Q: What surface does the binder cover on this target, an HTH AraC/XylS-type domain-containing protein from Enterobacterales?

A: A mostly helical patch, where aromatic and aliphatic side chains lie beside arginines. All structures and outcomes here are computed, and none has been checked by experiment.

Q: The target is: MAEVQTAEQAVLCLQLEQRLRKDDLFLDSNLTLNLLARKAGTPARHISRAINATYYCNVSQWINGFRIRHAQQLLSSSSLSVTEVMLASGFTTKSNFNREFLRISGLTPSAFRQQANLAKPPEIP

The starting nanobody, numbered sequentially rather than by an antibody scheme, is: QVQLQESGGGLVQAGGSLRLSCAASGTPIIPFEMGWYRQAPGKEREFVATIQPPDKTNYADSVKGRFTISRDNAKNTVYLQMNSLKPEDTAVYYCAVENFFVDNGIYWGQGTQVTVSS

Predicted starting complex, target first:
């Protein structure tokens, strides 16, 4: 028998993602769970519970997932330095950025850029 | 724990159509990126289509205009409508769900064979 996660929690996660993306909130290095809760009109414990049950991670890891996806896009599409990418993605320390990048991508930021550049076809005007 | 089961594959004549289904169990699919991939004999698995929350779709160039990814949330199922099929579309087609927020977060179905005869 398939285990049933609540559809309510799944819908909440999608709504929270939409809130995080509004005005690029996920890139704000000062973002907290309490601020997200206020903006979403949802108690912080409900947010934590839904994220844990849906994605098997905590809220900080969840927010960092969006930040790392943004960082991956910048590494692939720009010549910004790794440090500039880190700052543009909402991280304030290299240790946190490198740990989260490796956790999500399986590669260091530099290795990711190198691999992405090798796969890129030449642009044609 | 999510489990994926593809169906709808088979033998079809060139120019024909098939609709693949991927039924998910263990979690609602709404908040996840879902995708279809394919692997022809002797080749590496390749990207076909994805649907990202809320509803952003992406397609490989080789299938644009012919294939459509969609979802039915009530049935917890993702579809791949394949039109104007060509012999080069012959492959095992895999459904995937990605939990991007954790390592080892991609889950694959068992695959369904699609064979397009000329």
């Amino acid at each position: 028998m398939a285990e049933v996660q609540t559809a309510e929690q799944a819908v909440l996660c999608l709504q929270l993602e939409q809130r995080l993306r509004k005005d690029d909130l996920f890139l704000d290095s000062n973002l907290t769970l309490n601020l997200l809760a206020r903006k979403a009109g949802t108690p912080a414990r409900h947010i934590s519970r839904a994220i844990n049950a849906t994605y098997y991670c905590n809220v900080s890891q969840w927010i960092n997932g969006f930040r790392i996806r943004h960082a991956q896009q910048l590494l692939s599409s720009s010549s910004l330095s790794v440090t500039e990418v880190m700052l543009a993605s909402g991280f304030t320390t290299k240790s946190n950025f490198n740990r989260e990048f490796l956790r999500i991508s399986g590669l260091t930021p530099s290795a990711f850029r190198q691999q992405a550049n090798l796969a890129k076809p030449p642009e044609i005007p | 724990q999510v489990q994926l089961q593809e169906s709808g594959g088979g033998l079809v004549q060139a120019g024909g159509s098939l609709r693949l289904s991927c039924a998910a169990s263990g979690t609602p699919i709404i908040p996840f990126e879902m995708g279809w991939y394919r692997q022809a004999p002797g080749k590496e698995r390749e990207f076909v289509a994805t649907i990202q929350p809320p509803d952003k779709t992406n397609y490989a160039d080789s299938v644009k205009g012919r294939f459509t990814i969609s979802r039915d949330n009530a049935k917890n199922t993702v579809y791949l409508q394949m039109n104007s099929l060509k012999p080069e579309d012959t492959a095992v087609y895999y459904c995937a769900v990605e939990n991007f927020f954790v390592d080892n977060g991609i889950y694959w179905g068992q695959g369904t064979q699609v064979t397009v005869s000329s």

Each variant is compared with the incumbent, the best design so far. Does E98L help, hurt, or make no difference?

A: It is predicted to hurt. The binder's Glu98, in CDR3, grazes target Arg69, and with leucine the complex cannot be placed reliably. So slight a contact hardly explains that.

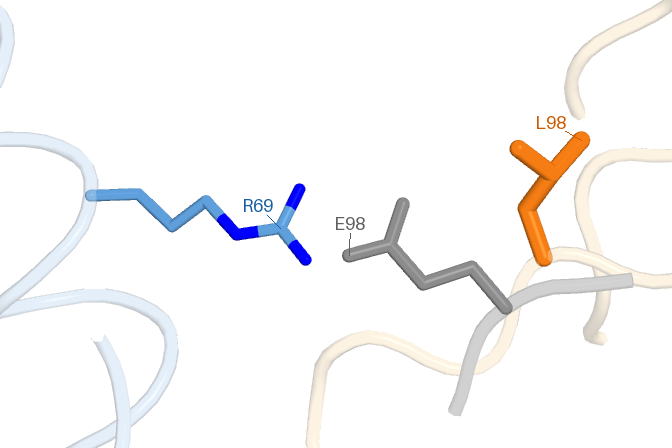
E98L beside target Arg69, with the old side chain gray, the new one orange and target residues blue. The close-ups each come from a single predicted structure, whose polar contacts are dashed; only those that persist from model to model count as bonds in the text.

Q: With F101S, is binding increased, decreased, or unchanged?

A: Decreased, in the prediction. Phe101 in CDR3 nestles against target Tyr55, Trp62, Gly65 and Phe66, and its backbone hydrogen-bonds to target Arg103. Serine yields no dependable binding arrangement, probably because a small polar group cannot fill this aromatic site.

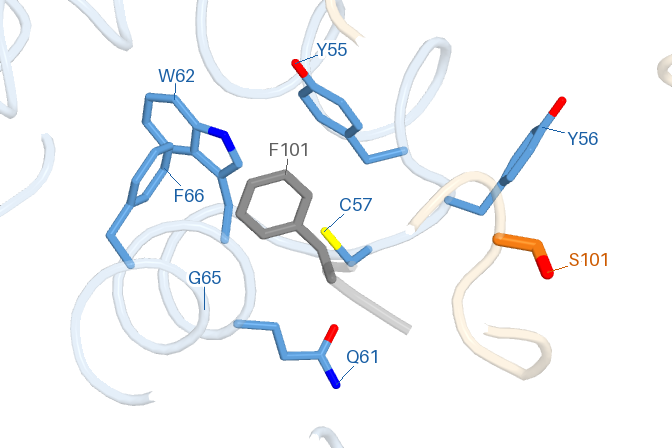
F101S laid onto the earlier pose, near target Tyr55, Trp62, Gly65 and Phe66.

Q: Would F32W bind any differently from the incumbent?

A: Yes, more weakly, as modelled. Phe32 in CDR1 rests on target Thr54 and Tyr55. Tryptophan leaves the docking uncertain, so its larger ring may not fit.

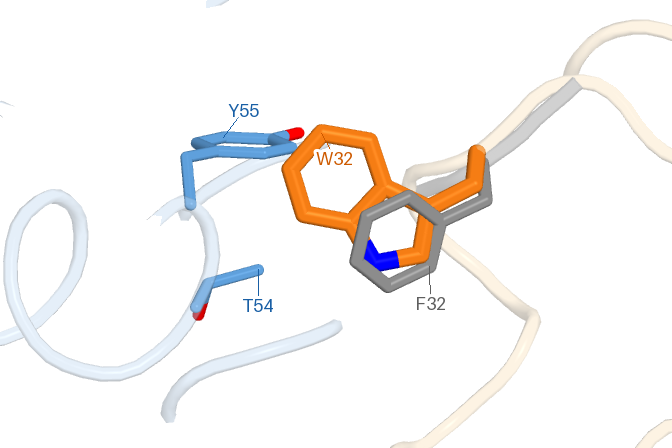
F32W laid onto the earlier pose, near target Thr54 and Tyr55.

Q: Would N104G help or hurt the interaction?

A: Hurt, by prediction. Asn104 in CDR3 has no lasting target contact, yet the glycine variant finds no trustworthy position. Contacts don't explain this, though glycine might loosen the loop.

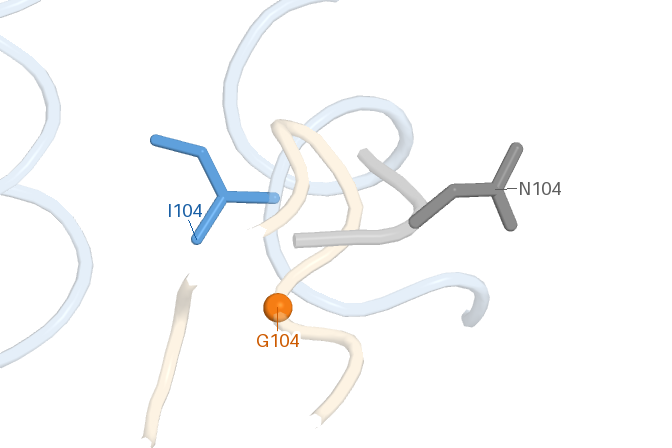
N104G laid onto the earlier pose, near target Ile104.

Q: Is the P53V variant a stronger binder?

A: No, it is predicted to be weaker. Pro53 in CDR2 only brushes target Leu14 and Glu17, and valine leaves the placement in doubt. Proline's ring may matter for the loop's shape.

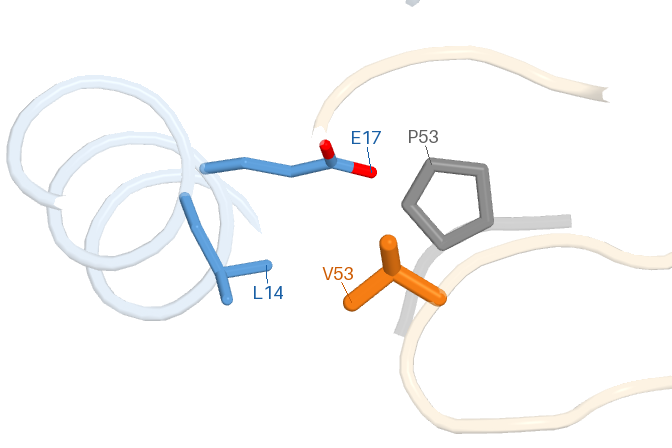
P53V beside target Leu14 and Glu17.

Q: How does D103P rate?

A: It is predicted to help greatly, and becomes the incumbent. The binder's Asp103, in CDR3, scarcely meets the target's Arg103, whereas proline packs against it. Close fit and a stiffer loop may be worth more here than an opposite charge.

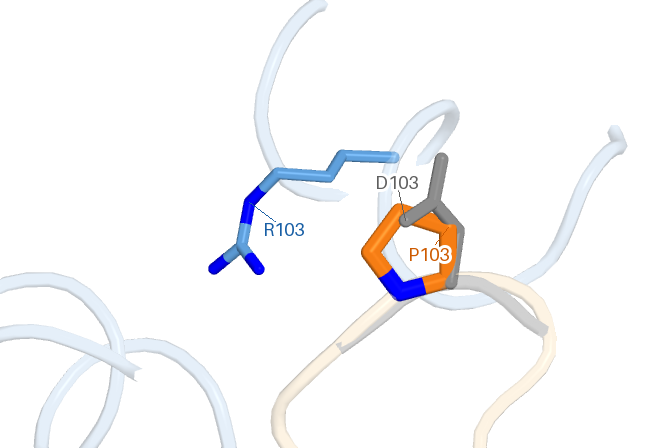
D103P beside target Arg103.

Q: How would you classify the effect of Q52E?

A: Computed binding is decreased. Gln52 in CDR2 skims target Arg69, while glutamate keeps no consistent contact. The added charge gains no salt bridge, but the contacts say little about the decline.

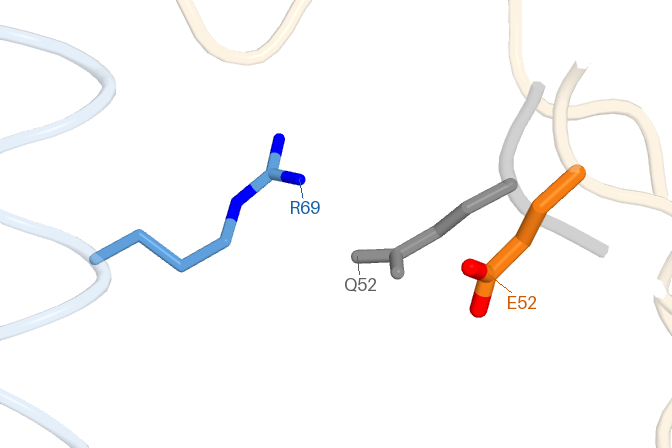
Q52E beside target Arg69.

Q: Would V102I alter binding?

A: No, essentially not, in the model. At this CDR3 position, both valine and isoleucine lightly touch target Tyr55, Tyr56, Cys57 and Arg103. The extra carbon seems to add nothing, and valine stays.

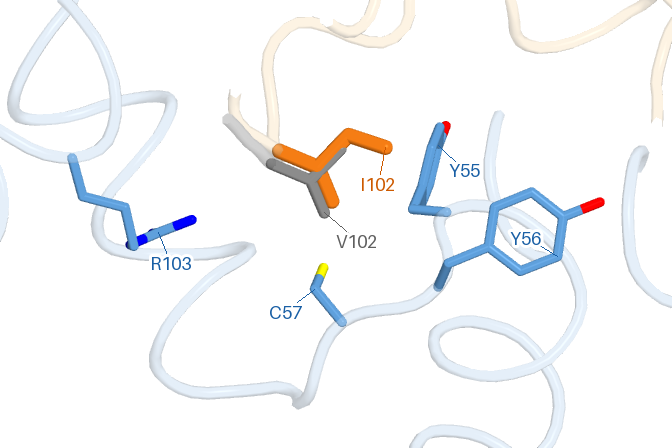
V102I beside target Tyr55, Tyr56, Cys57 and Arg103.

Q: Would P54G, V102T and P103E together help or hurt?

A: They are expected to hurt. Gly54 in CDR2 keeps proline's faint touch on target Leu14 but not Gln18. Thr102 loses valine's touch on target Cys57, and Glu103 still packs against target Arg103. The binder's Pro53 also loses the packing it has on Leu14 in the incumbent. No single change can be blamed.

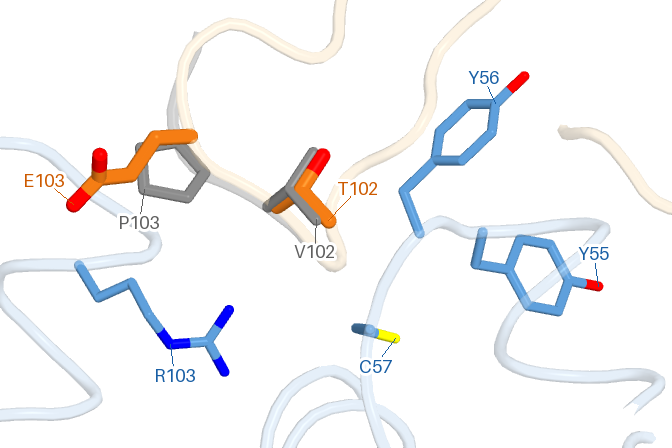
V102T and P103E beside target Tyr55, Tyr56, Cys57 and Arg103.

Q: Is E33L stronger than the incumbent?

A: No, weaker in the prediction. Glu33 in CDR1 forms a salt bridge with target Arg69, which uncharged leucine cannot replace. The binder's Pro31 also loses its backbone hydrogen bond to target Tyr55, suggesting that the charge pair helps seat the loop.

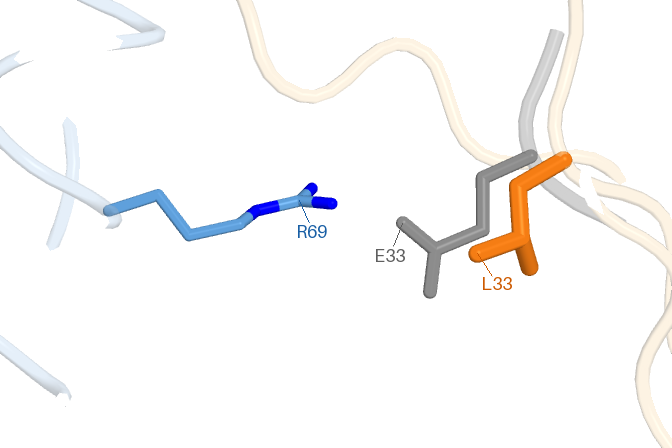
E33L beside target Arg69.

Q: Do P31A, E98L and I106T together help, hurt, or leave things level?

A: They are predicted to help, and all are carried forward. In CDR1, Pro31 lies against target Ala10 and Thr54; alanine lies against Ala10 and Tyr55, keeping the backbone hydrogen bond to Tyr55. CDR3 positions 98 and 106 have no persistent contact before or after, and the binder's Pro53 loses its packing on target Leu14. The credit cannot be divided, and E98L, unfavorable alone earlier, may be either tolerated here or outweighed.

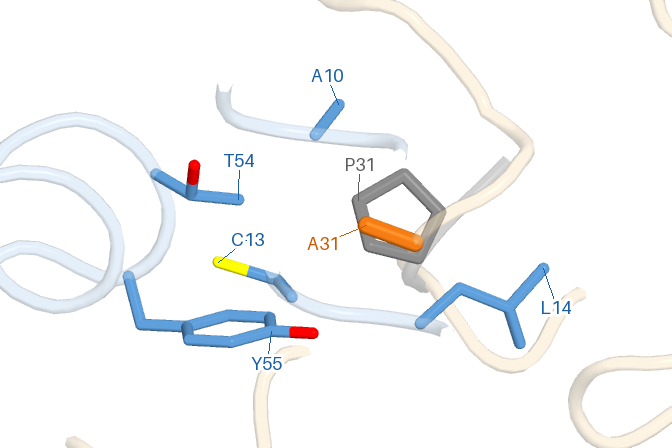
P31A beside target Ala10, Leu14, Thr54 and Tyr55.

Q: Does P54G alone increase binding, decrease it, or leave it unchanged?

A: Predicted binding increases, making this the incumbent. Pro54 grazes target Leu14 and Gln18, and glycine only Leu14. Neighboring Pro53 now packs against target Glu17, while the binder's Pro103 stops packing against target Arg103. Glycine may let CDR2 settle differently, although that evidently does not rescue the earlier combination containing it.

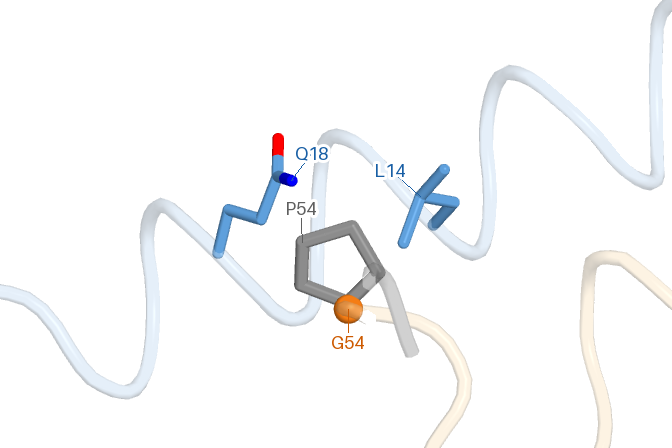
P54G beside target Leu14 and Gln18.

Q: Would P28Y bind any differently?

A: No, about the same as modelled, so proline stays. Pro28 in CDR1 sits against target Thr6 and Ala10. Tyrosine extends the packing to Gln5 and Ala7 and gains a backbone hydrogen bond to Gln5, but the binder's Ala31 loses its packing on target Tyr55. Gain and loss may cancel.

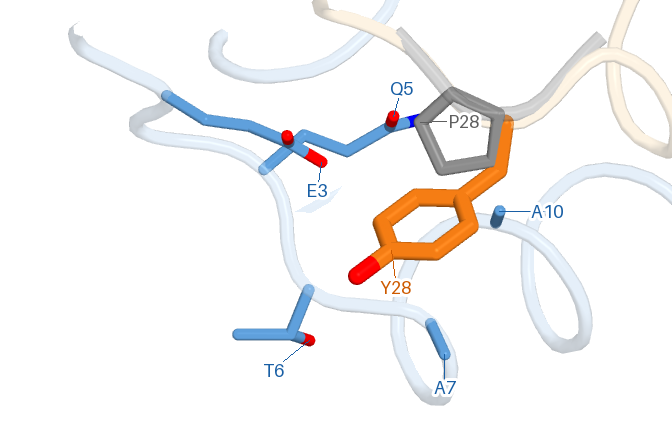
P28Y beside target Gln5, Thr6, Ala7 and Ala10.

Q: Would P28S, N99V and V102G together help or hurt?

A: Hurt badly, the prediction says, with no credible docking left. Pro28 packs against target Thr6 and Ala10, and Val102 has only glancing contacts. Asn99 in CDR3 lies against target Tyr55 and hydrogen-bonds to its backbone, which valine's side chain cannot do. That loss is a plausible cause, but it is not isolated.

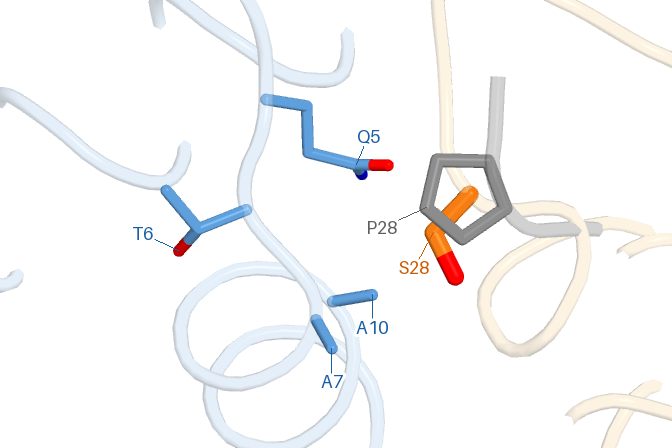
P28S beside target Gln5, Thr6, Ala7 and Ala10.

Q: Is Q52E a stronger binder when made in the present incumbent?

A: No, it is predicted to be equivalent, and is not kept. Gln52 now brushes target Arg21, and glutamate again finds no steady partner. In neither setting does a nearby arginine make the acid useful.

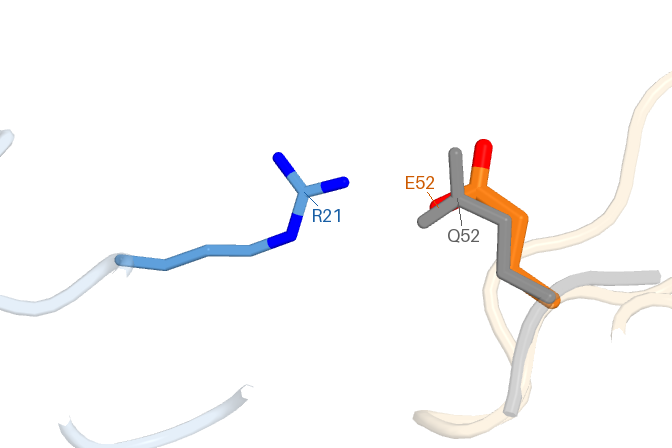
Q52E beside target Arg21.

Q: Which design is best overall?

A: The one carrying P31A, P54G, E98L, D103P and I106T. It is predicted to bind far better than the start, with a confidently modelled interface.

Its sequence is: QVQLQESGGGLVQAGGSLRLSCAASGTPIIAFEMGWYRQAPGKEREFVATIQPGDKTNYADSVKGRFTISRDNAKNTVYLQMNSLKPEDTAVYYCAVLNFFVPNGTYWGQGTQVTVSS

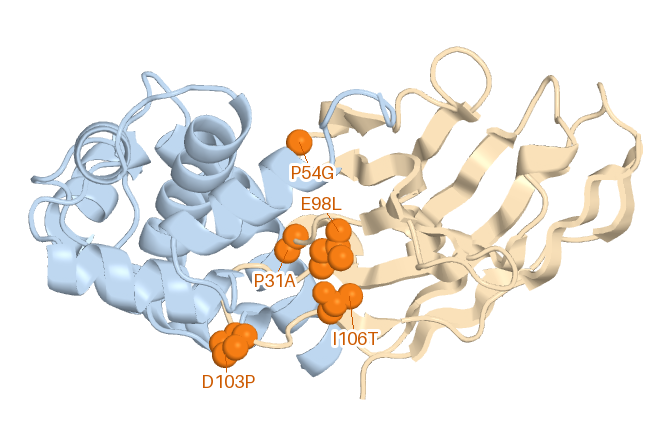
The final complex, with the target pale blue, the binder pale orange and side chains that differ from the start as orange spheres.

Q: What does this target want from a binder?

A: The predictions favor a binder gathered around target Tyr55: phenylalanine at 32, a backbone hydrogen bond from 31, hydrogen-bonding asparagine at 99, and phenylalanine at 101, which also reaches target Trp62, Gly65 and Phe66. Target Arg69 takes an acid at binder position 33, with Phe100 packed alongside. The binder's nonpolar Pro28, Ile30 and Ala31 cover the helix bearing target Thr6, Ala10 and Leu14.

Loop shape appears to matter too, with proline favored at binder positions 53 and 103 and glycine at 54 in the final setting. The predictions argue against serine at 101, tryptophan at 32, leucine at 33, valine at 53 and glycine at 104. They show no benefit from extra bulk at 28 or 102, or from an acid at 52.